Researcher: The target is a DUF4296 domain-containing protein from Pontibacter: MVPQEKMVRILADVHTAEAIIETSVIYPDTSLMVFNREQEEILKKHGVSKEDFRTSYRYYLDNLREMDKLYEIIVDTLSVRESKAQAAGSSEQQ

The starting binder is a nanobody: DVQLQASGGGSVQAGGSLRLSCVASQNISSLPFIGWYRQVPGSQRERVALIIGRMIEYAGSVEGRFTISRDNAKNSIYLQMNNLKPEDSAVYYCRAFYKRAYWGQGTQVTVSS

Co-folded model of the target and the binder:
Amino acid sequence: MVPQEKMVRILADVHTAEAIIETSVIYPDTSLMVFNREQEEILKKHGVSKEDFRTSYRYYLDNLREMDKLYEIIVDTLSVRESKAQAAGSSEQQ
Amino acid sequence: DVQLQASGGGSVQAGGSLRLSCVASQNISSLPFIGWYRQVPGSQRERVALIIGRMIEYAGSVEGRFTISRDNAKNSIYLQMNNLKPEDSAVYYCRAFYKRAYWGQGTQVTVSS
């Protein structure tokens, strides 16, 4: 069972990669290939096998309350990442 | 906050098909996850199918028979339900997560044997 903290980091990285690919890659077939490769690299970065990730992920999928708790943390994590990115390089008007 | 409107429920014979639709008030591509749950009286709501980013996850009992799809231009998801069985009878709920979970109203699916 992958610890919740690590599941948060993995899934936050996955969602970040999806957002980058969506804005950067023009062709649908290429974007799928890039995403699949990025997902594999994310799991490798965190030292988590595909099988361990799937087992832990299914636990959350089958436990509604635990899934909600997980995604509250993931959304907070993504919001902090977005705020830091905006502060570091933002040229947006208020 | 996310508003979700589900439709498409009804009564069918076993082996039949139905297509559920859910329209979201926000851009569905920005939601961490969106999909379908179902509930029979006296039970907890259970996952049927979820779109989580680019990942799609089905409950084992419906895999191969149900297909979830997304139309970002219409802010809609669909559930194509084929080869329906009496045990698929339930109230089906569209659900999305945006900072917290949001539920649509249920749509009844009744499959008679």
């Amino acid at each position: 069972m992958v610890p919740q903290e690590k599941m948060v980091r993995i899934l936050a990285d996955v969602h970040t990669a999806e957002a980058i690919i969506e804005t950067s890659v023009i062709y649908p077939d290429t974007s799928l290939m890039v995403f699949n490769r990025e997902q594999e690299e994310i799991l490798k970065k965190h030292g988590v096998s595909k099988e361990d990730f799937r087992t832990s992920y299914r636990y959350y999928l089958d436990n509604l309350r635990e899934m909600d708790k997980l995604y509250e943390i993931i959304v907070d994590t993504l919001s902090v990442r977005e705020s830091k990115a905006q502060a570091a390089g933002s040229s947006e008007q208020q | 906050d996310v508003q979700l409107q589900a439709s498409g429920g009804g009564s069918v014979q076993a082996g039949g098909s139905l297509r559920l639709s859910c329209v979201a008030s926000q851009n569905i591509s920005s939601l961490p996850f969106i999909g379908w749950y179902r509930q029979v009286p006296g039970s907890q709501r259970e996952r049927v199918a979820l779109i989580i980013g680019r990942m799609i996850e089905y409950a084992g009992s419906v895999e191969g028979r149900f297909t979830i799809s997304r139309d970002n231009a219409k802010n809609s998801i669909y559930l194509q339900m084929n080869n329906l069985k009496p045990e698929d009878s339930a109230v089906y709920y569209c659900r999305a997560f945006y900072k917290r979970a949001y539920w649509g109203q249920g749509t009844q699916v009744t499959v008679s044997s």

How does it sit?

Modeller: It lies against the target's helices. Binder P32 and F33 in CDR1 and F97 in CDR3 gather around target Y71. In CDR2, I52, M55 and E57 meet target Y57, while R54 reaches target E18, S31 and F35. Binder Y37, R95 and W103 touch target L64, and binder R47 and R95 form salt bridges with target D62 and D68, respectively.

Numbering is sequential along each chain, not an antibody scheme. All structures, gains, losses and neutral effects here are computational estimates, not measurements.

Researcher: Does binder mutation F33Y help or hurt?

Modeller: Neither, as predicted. The ring still rests on target M67 and Y71, and its new hydroxyl hydrogen-bonds to D68. Elsewhere, binder K99 gains contact with target V75 while binder R47 loses target L61. The starting design remains the incumbent, the best so far.

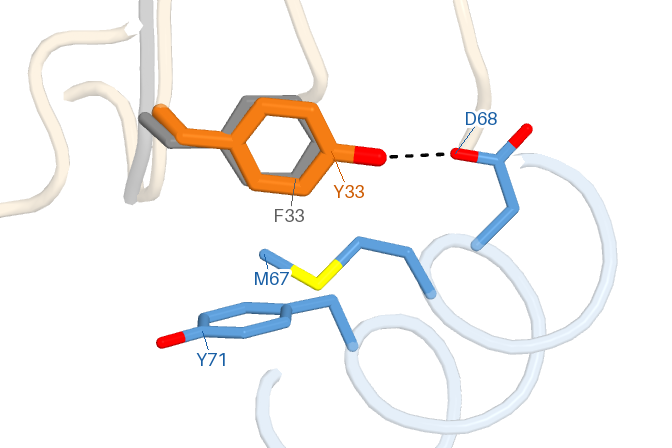
F33Y beside target M67, D68 and Y71, with the old side chain gray, the new one orange and target residues blue. Here and below, any dashes link polar atoms that lie close in one sampled model; the text goes by what most predictions agree on, which may be fewer bonds.

Researcher: What's the binding outcome of I52K with F97L?

Modeller: A large predicted reduction, with no reliable placement of the binder. I52 touched target Y57, and F97 lay against target D68, Y71, E72 and V75. Burying a charge or losing the aromatic face could each be responsible.

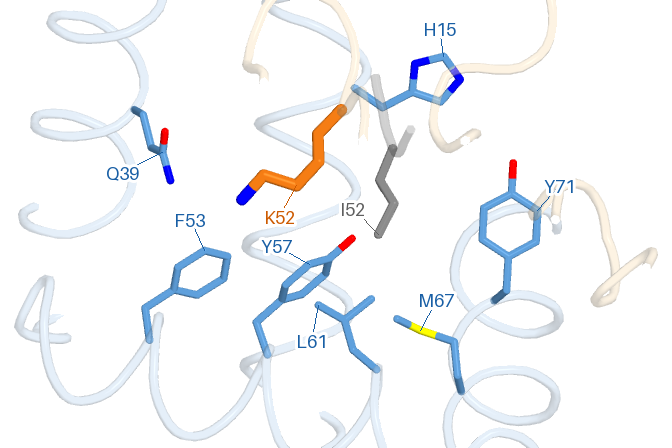
I52K among target residues including Y57, L61, M67 and Y71.

Researcher: Is S29R with I52L favourable or unfavourable for binding?

Modeller: Neither; it looks neutral in the predictions. Binder position 29, previously without a lasting partner, gains a salt bridge to target E22. Leucine at 52 trades target Y57 for L61 and Y71. A similar aliphatic side chain seems tolerated, though the mutations might offset each other. Neither is kept.

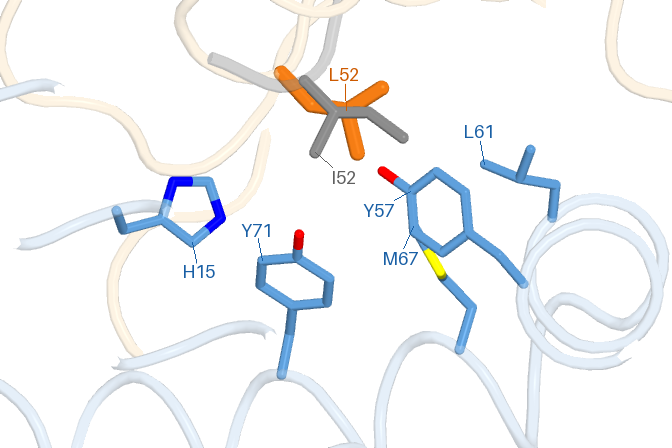
I52L with target Y57, L61 and Y71.

Researcher: Would you expect I52E to loosen the binder's hold?

Modeller: Yes, the predicted hold loosens greatly, and no dependable pose emerges. Isoleucine offered target Y57 a nonpolar surface. A carboxylate there probably gives up water without finding a compensating partner.

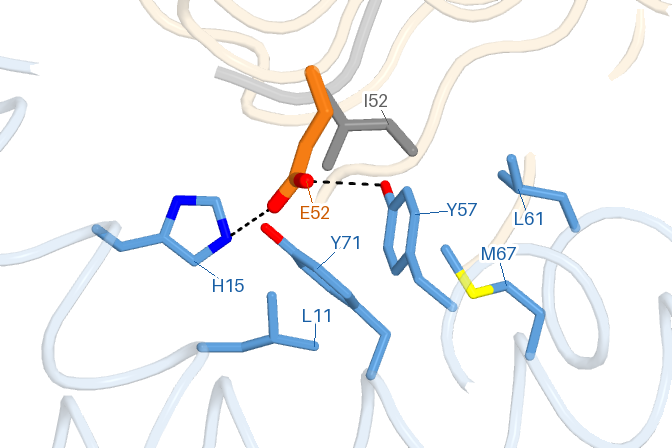
I52E near target H15, Y57, L61 and M67.

Researcher: After F97V, does binding go down?

Modeller: Yes, predicted binding falls sharply, leaving the binder's position uncertain. Phenylalanine spanned target D68, Y71, E72 and V75 along one helix, and valine is probably too short to cover that stretch.

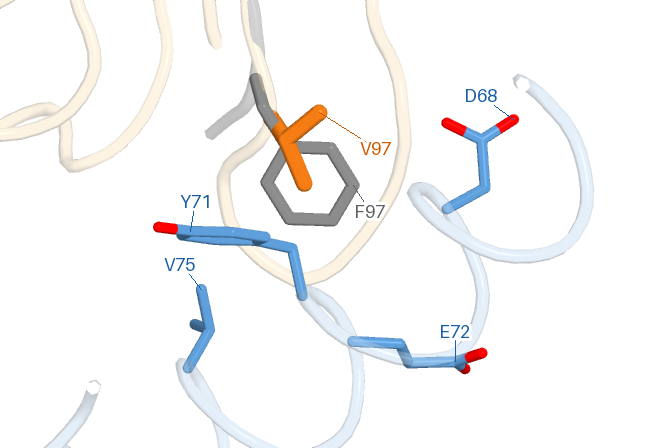
F97V facing target D68, Y71, E72 and V75.

Researcher: Compare the I52Y variant with the incumbent: which binds more tightly?

Modeller: The incumbent, by a wide predicted margin. The variant cannot be placed with confidence. Where isoleucine fitted against target Y57, tyrosine may be too bulky, or its hydroxyl may be buried without a partner.

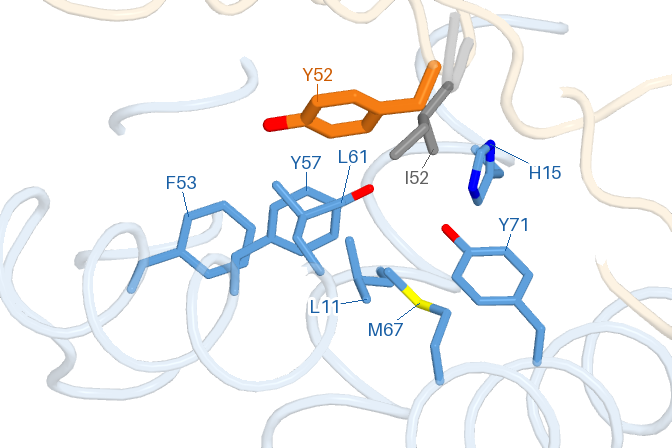
I52Y amid target F53, Y57, L61 and Y71.

Researcher: Does F33M help or hurt?

Modeller: Neither; computed binding stays about level, and the incumbent stands. Methionine preserves the contacts with target M67 and Y71, and binder I52 now also touches that tyrosine. This suggests position 33 can do its packing without a ring.

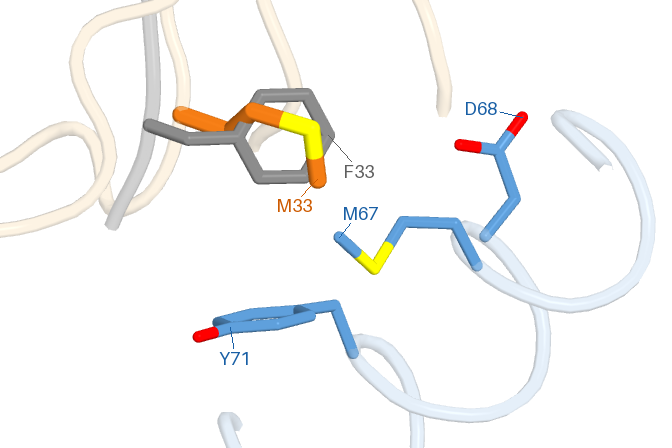
F33M alongside target M67, D68 and Y71.

Researcher: What's the outcome of F33Y together with R54G?

Modeller: A reduction in predicted binding. Y33 again hydrogen-bonds to target D68. Glycine at 54 only grazes target E18 and F35, losing the arginine's packing and hydrogen bonds to E18 and S31, although binder R70 gains a salt bridge to target E18. Since F33Y alone looks neutral, R54G is the likely cause.

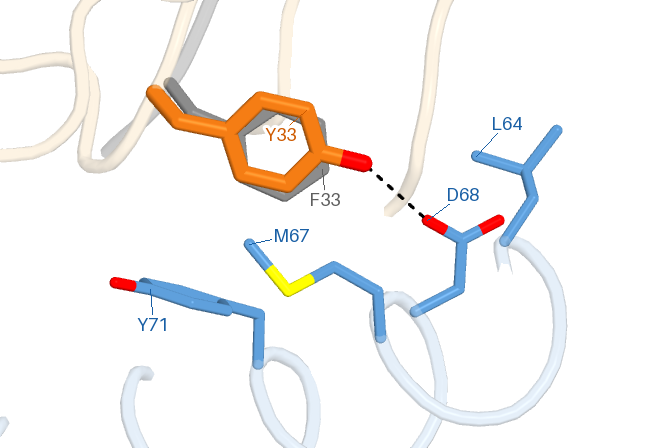
F33Y with target L64, M67, D68 and Y71.

Researcher: State whether I52F is favourable or unfavourable.

Modeller: Strongly unfavourable in the predictions, with no trustworthy pose. Phenylalanine fares like tyrosine despite lacking the hydroxyl, so ring size or shape is the likelier problem beside target Y57.

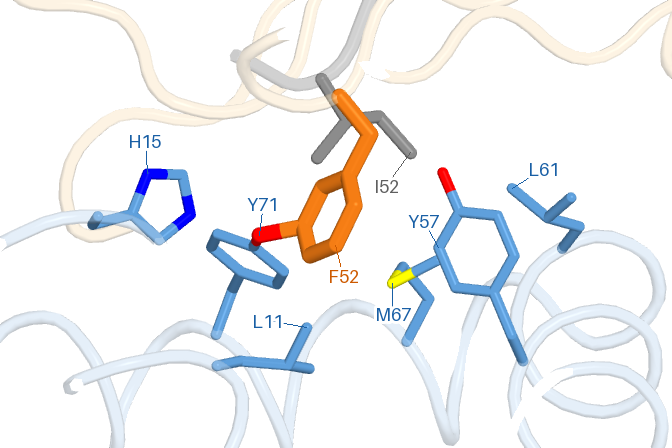
I52F among target Y57, L61, M67 and Y71.

Researcher: Would you expect P32Y with F33R to loosen the hold?

Modeller: No, the predicted hold tightens, and this variant becomes the incumbent. Proline touched only target Y71, whereas tyrosine also reaches H15 and L78. R33 keeps the packing against target M67 and Y71 and adds a salt bridge to D68, which suits a long hydrocarbon stem with a charged tip. Binder K99 picks up target V75, and binder W103 leaves target L64. Either mutation, or both, could supply the gain.

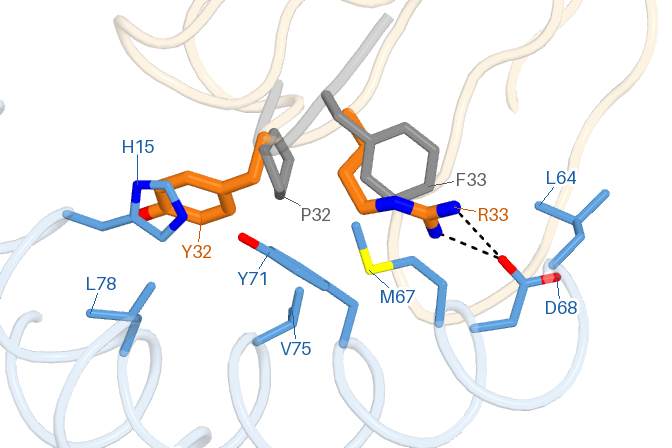
P32Y and F33R with target H15, M67, D68, Y71 and L78.

Researcher: With I52A and R54G, does binding go down?

Modeller: Yes, modelled binding drops steeply, and the arrangement becomes uncertain. In this incumbent, I52 touches target Y71, while R54 engages target E18, S31 and F35. Shortening both probably strips away much of CDR2's grip.

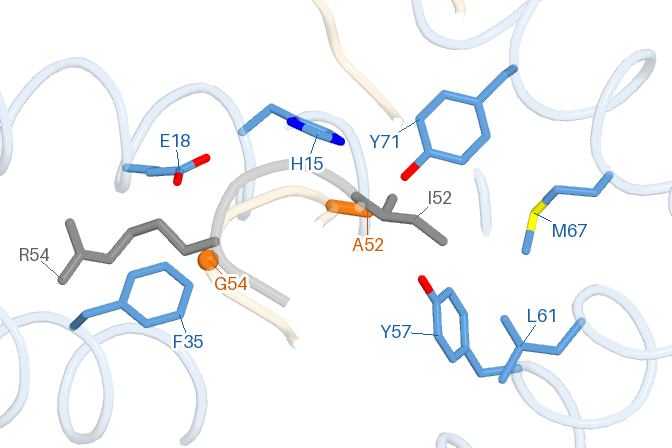
I52A and R54G near target E18, F35, Y57 and Y71.

Researcher: Which binds more tightly, the incumbent or a variant with Y32W and G53R?

Modeller: The incumbent is predicted to. Tryptophan retains target H15, Y71 and L78 and adds V75. Arginine rests on target H15, where glycine only brushed H15 and E18. Binder R54 gains a salt bridge to target E22, and binder W103 regains target L64. However, R54 loses target F35 and binder M55 loses target Y57, so the added bulk may displace CDR2.

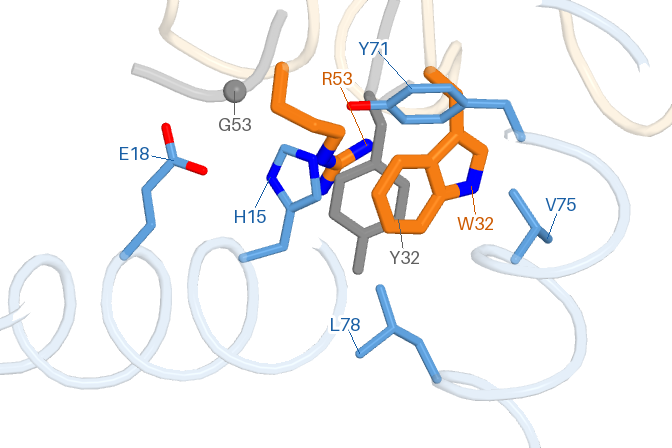
Y32W and G53R beside target H15, E18, Y71, V75 and L78.

Researcher: Do G53A and K99R together help or hurt?

Modeller: They help predicted binding, and both carry forward. Alanine settles against target E18 and F35, plausibly filling a small gap left by glycine. R99 keeps lysine's contact with target V75 and adds a hydrogen bond to S79. Binder I52 regains target Y57, while binder R54 swaps its backbone hydrogen bond to target E18 for salt bridges with E18 and E22. The credit cannot be divided between the mutations.

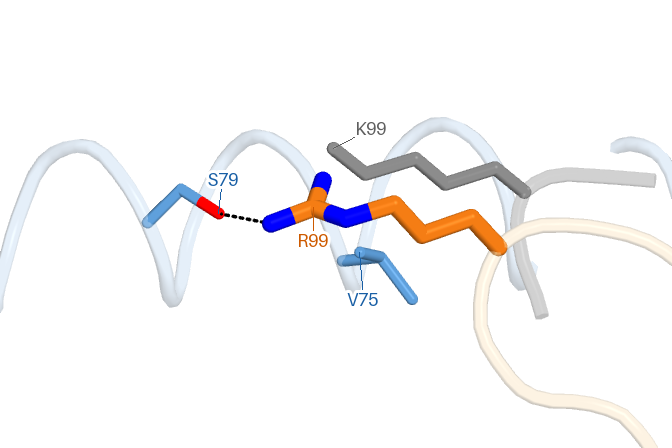
K99R with target V75 and S79.

Researcher: What's the binding outcome of A53Q with R99Y?

Modeller: A large predicted reduction, with the binder sitting differently. Binder residue 53 leaves target E18 and F35 for V75. Residue 99 leaves target V75 and S79 for F53 and Y57, with a backbone hydrogen bond to target Q39. These contacts belong to another pose, so they don't reveal which mutation upsets the original one.

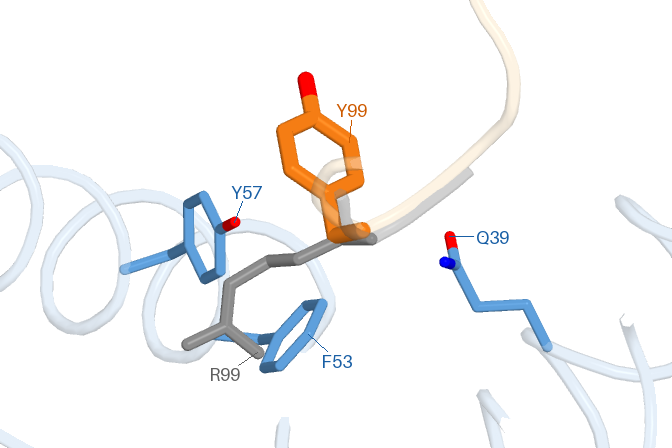
R99Y near target Q39, F53 and Y57, with the old binder laid onto the new pose.

Researcher: Is Y32W with A53F favourable or unfavourable?

Modeller: Very unfavourable as modelled, and no convincing complex emerges. Y32 lay against target H15, Y71, V75 and L78, and A53 against target E18 and F35. Crowding at 53 would fit the arginine and glutamine variants too, but each of these variants carries a second mutation, so Y32W may share the blame.

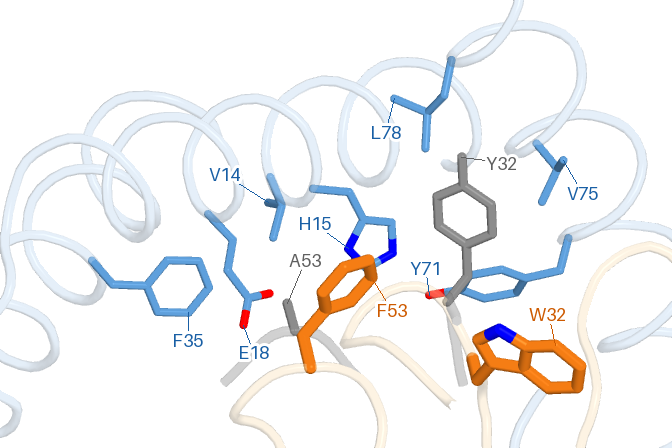
A53F and Y32W among target H15, E18, F35, Y71 and L78.

Researcher: Would you expect M55T with F97T to loosen the hold?

Modeller: Yes, the expected hold is far looser, and the pose is unresolved. M55 covered target F35 and Y57, and F97 covered target D68 and Y71. Short, polar threonine probably replaces neither well. Still, F97V shows that shrinking 97 can be enough, so the cost of M55T is unknown.

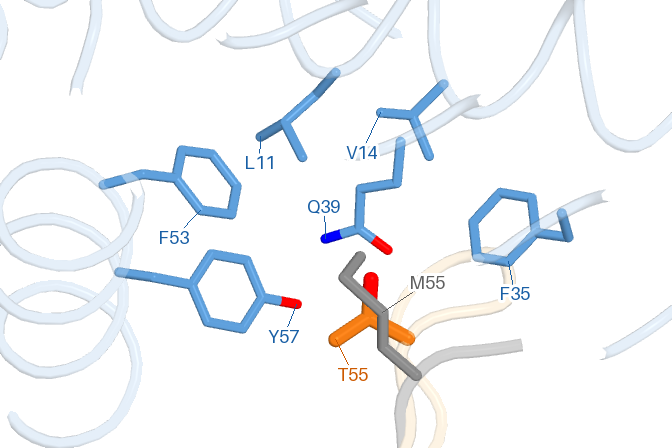
M55T with target F35, Q39, F53 and Y57.

Researcher: After E57D, does binding go down?

Modeller: No, predicted binding goes up, and the mutation is kept. Glutamate touched target Y57 and L61. Aspartate gives up the tyrosine, keeps the leucine and forms a salt bridge with target R58, perhaps because the shorter chain positions the same charge better. Binder R47 also gains a hydrogen bond to the backbone of target L61, and binder R70 gains salt bridges to target E18 and E22.

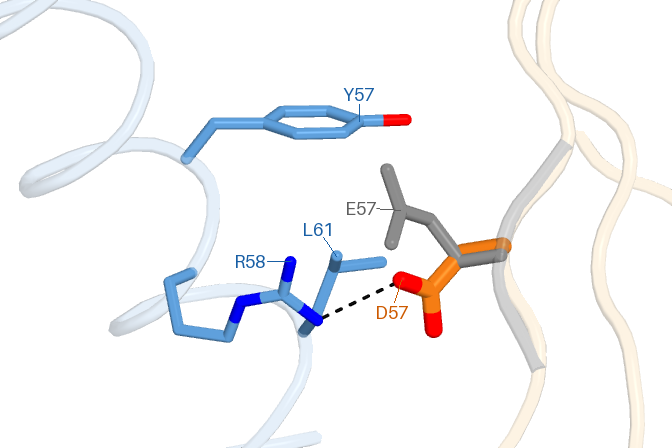
E57D beside target Y57, R58 and L61.

Researcher: Which design is best overall?

Modeller: The one carrying P32Y, F33R, G53A, E57D and K99R. It has a confidently modelled interface and is predicted to bind far better than the start: DVQLQASGGGSVQAGGSLRLSCVASQNISSLYRIGWYRQVPGSQRERVALIIARMIDYAGSVEGRFTISRDNAKNSIYLQMNNLKPEDSAVYYCRAFYRRAYWGQGTQVTVSS

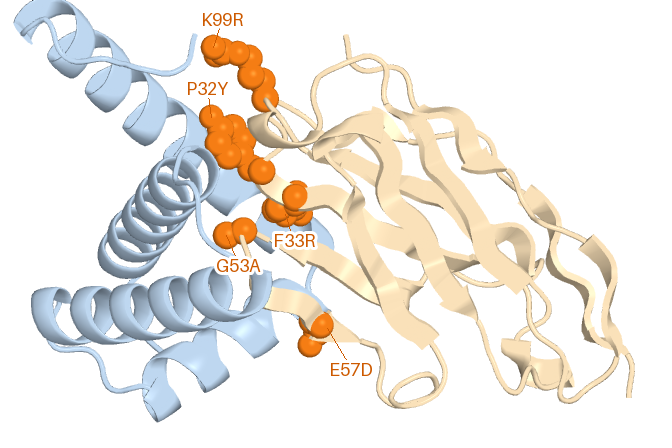
The final complex, with the target pale blue, the binder pale orange and side chains that differ from the start as orange spheres.

Researcher: What does this target want from a binder?

Modeller: The predictions favour close nonpolar packing bordered by complementary charges. Around target Y71, they favour phenylalanine at binder 97 and the pairing of tyrosine at 32 with arginine at 33. Position 33 also accepts phenylalanine, tyrosine or methionine. Against target F35 and Y57, the preferred CDR2 has a medium aliphatic residue at 52, alanine at 53 and methionine at 55, though the evidence for the last two comes only from paired mutations.

Among polar contacts, the favoured design sets binder R33 and R95 against target D68, binder R54 and R70 against target E18 and E22, and binder R47 against target D62. Binder R99 reaches target S79, and aspartate is preferred to glutamate at binder 57, opposite target R58.

The predictions argue most directly against glutamate or an aromatic ring at binder 52, and against shrinking 97. With less certainty, they also discourage lysine or alanine at 52, glycine at 54 and bulky side chains at 53.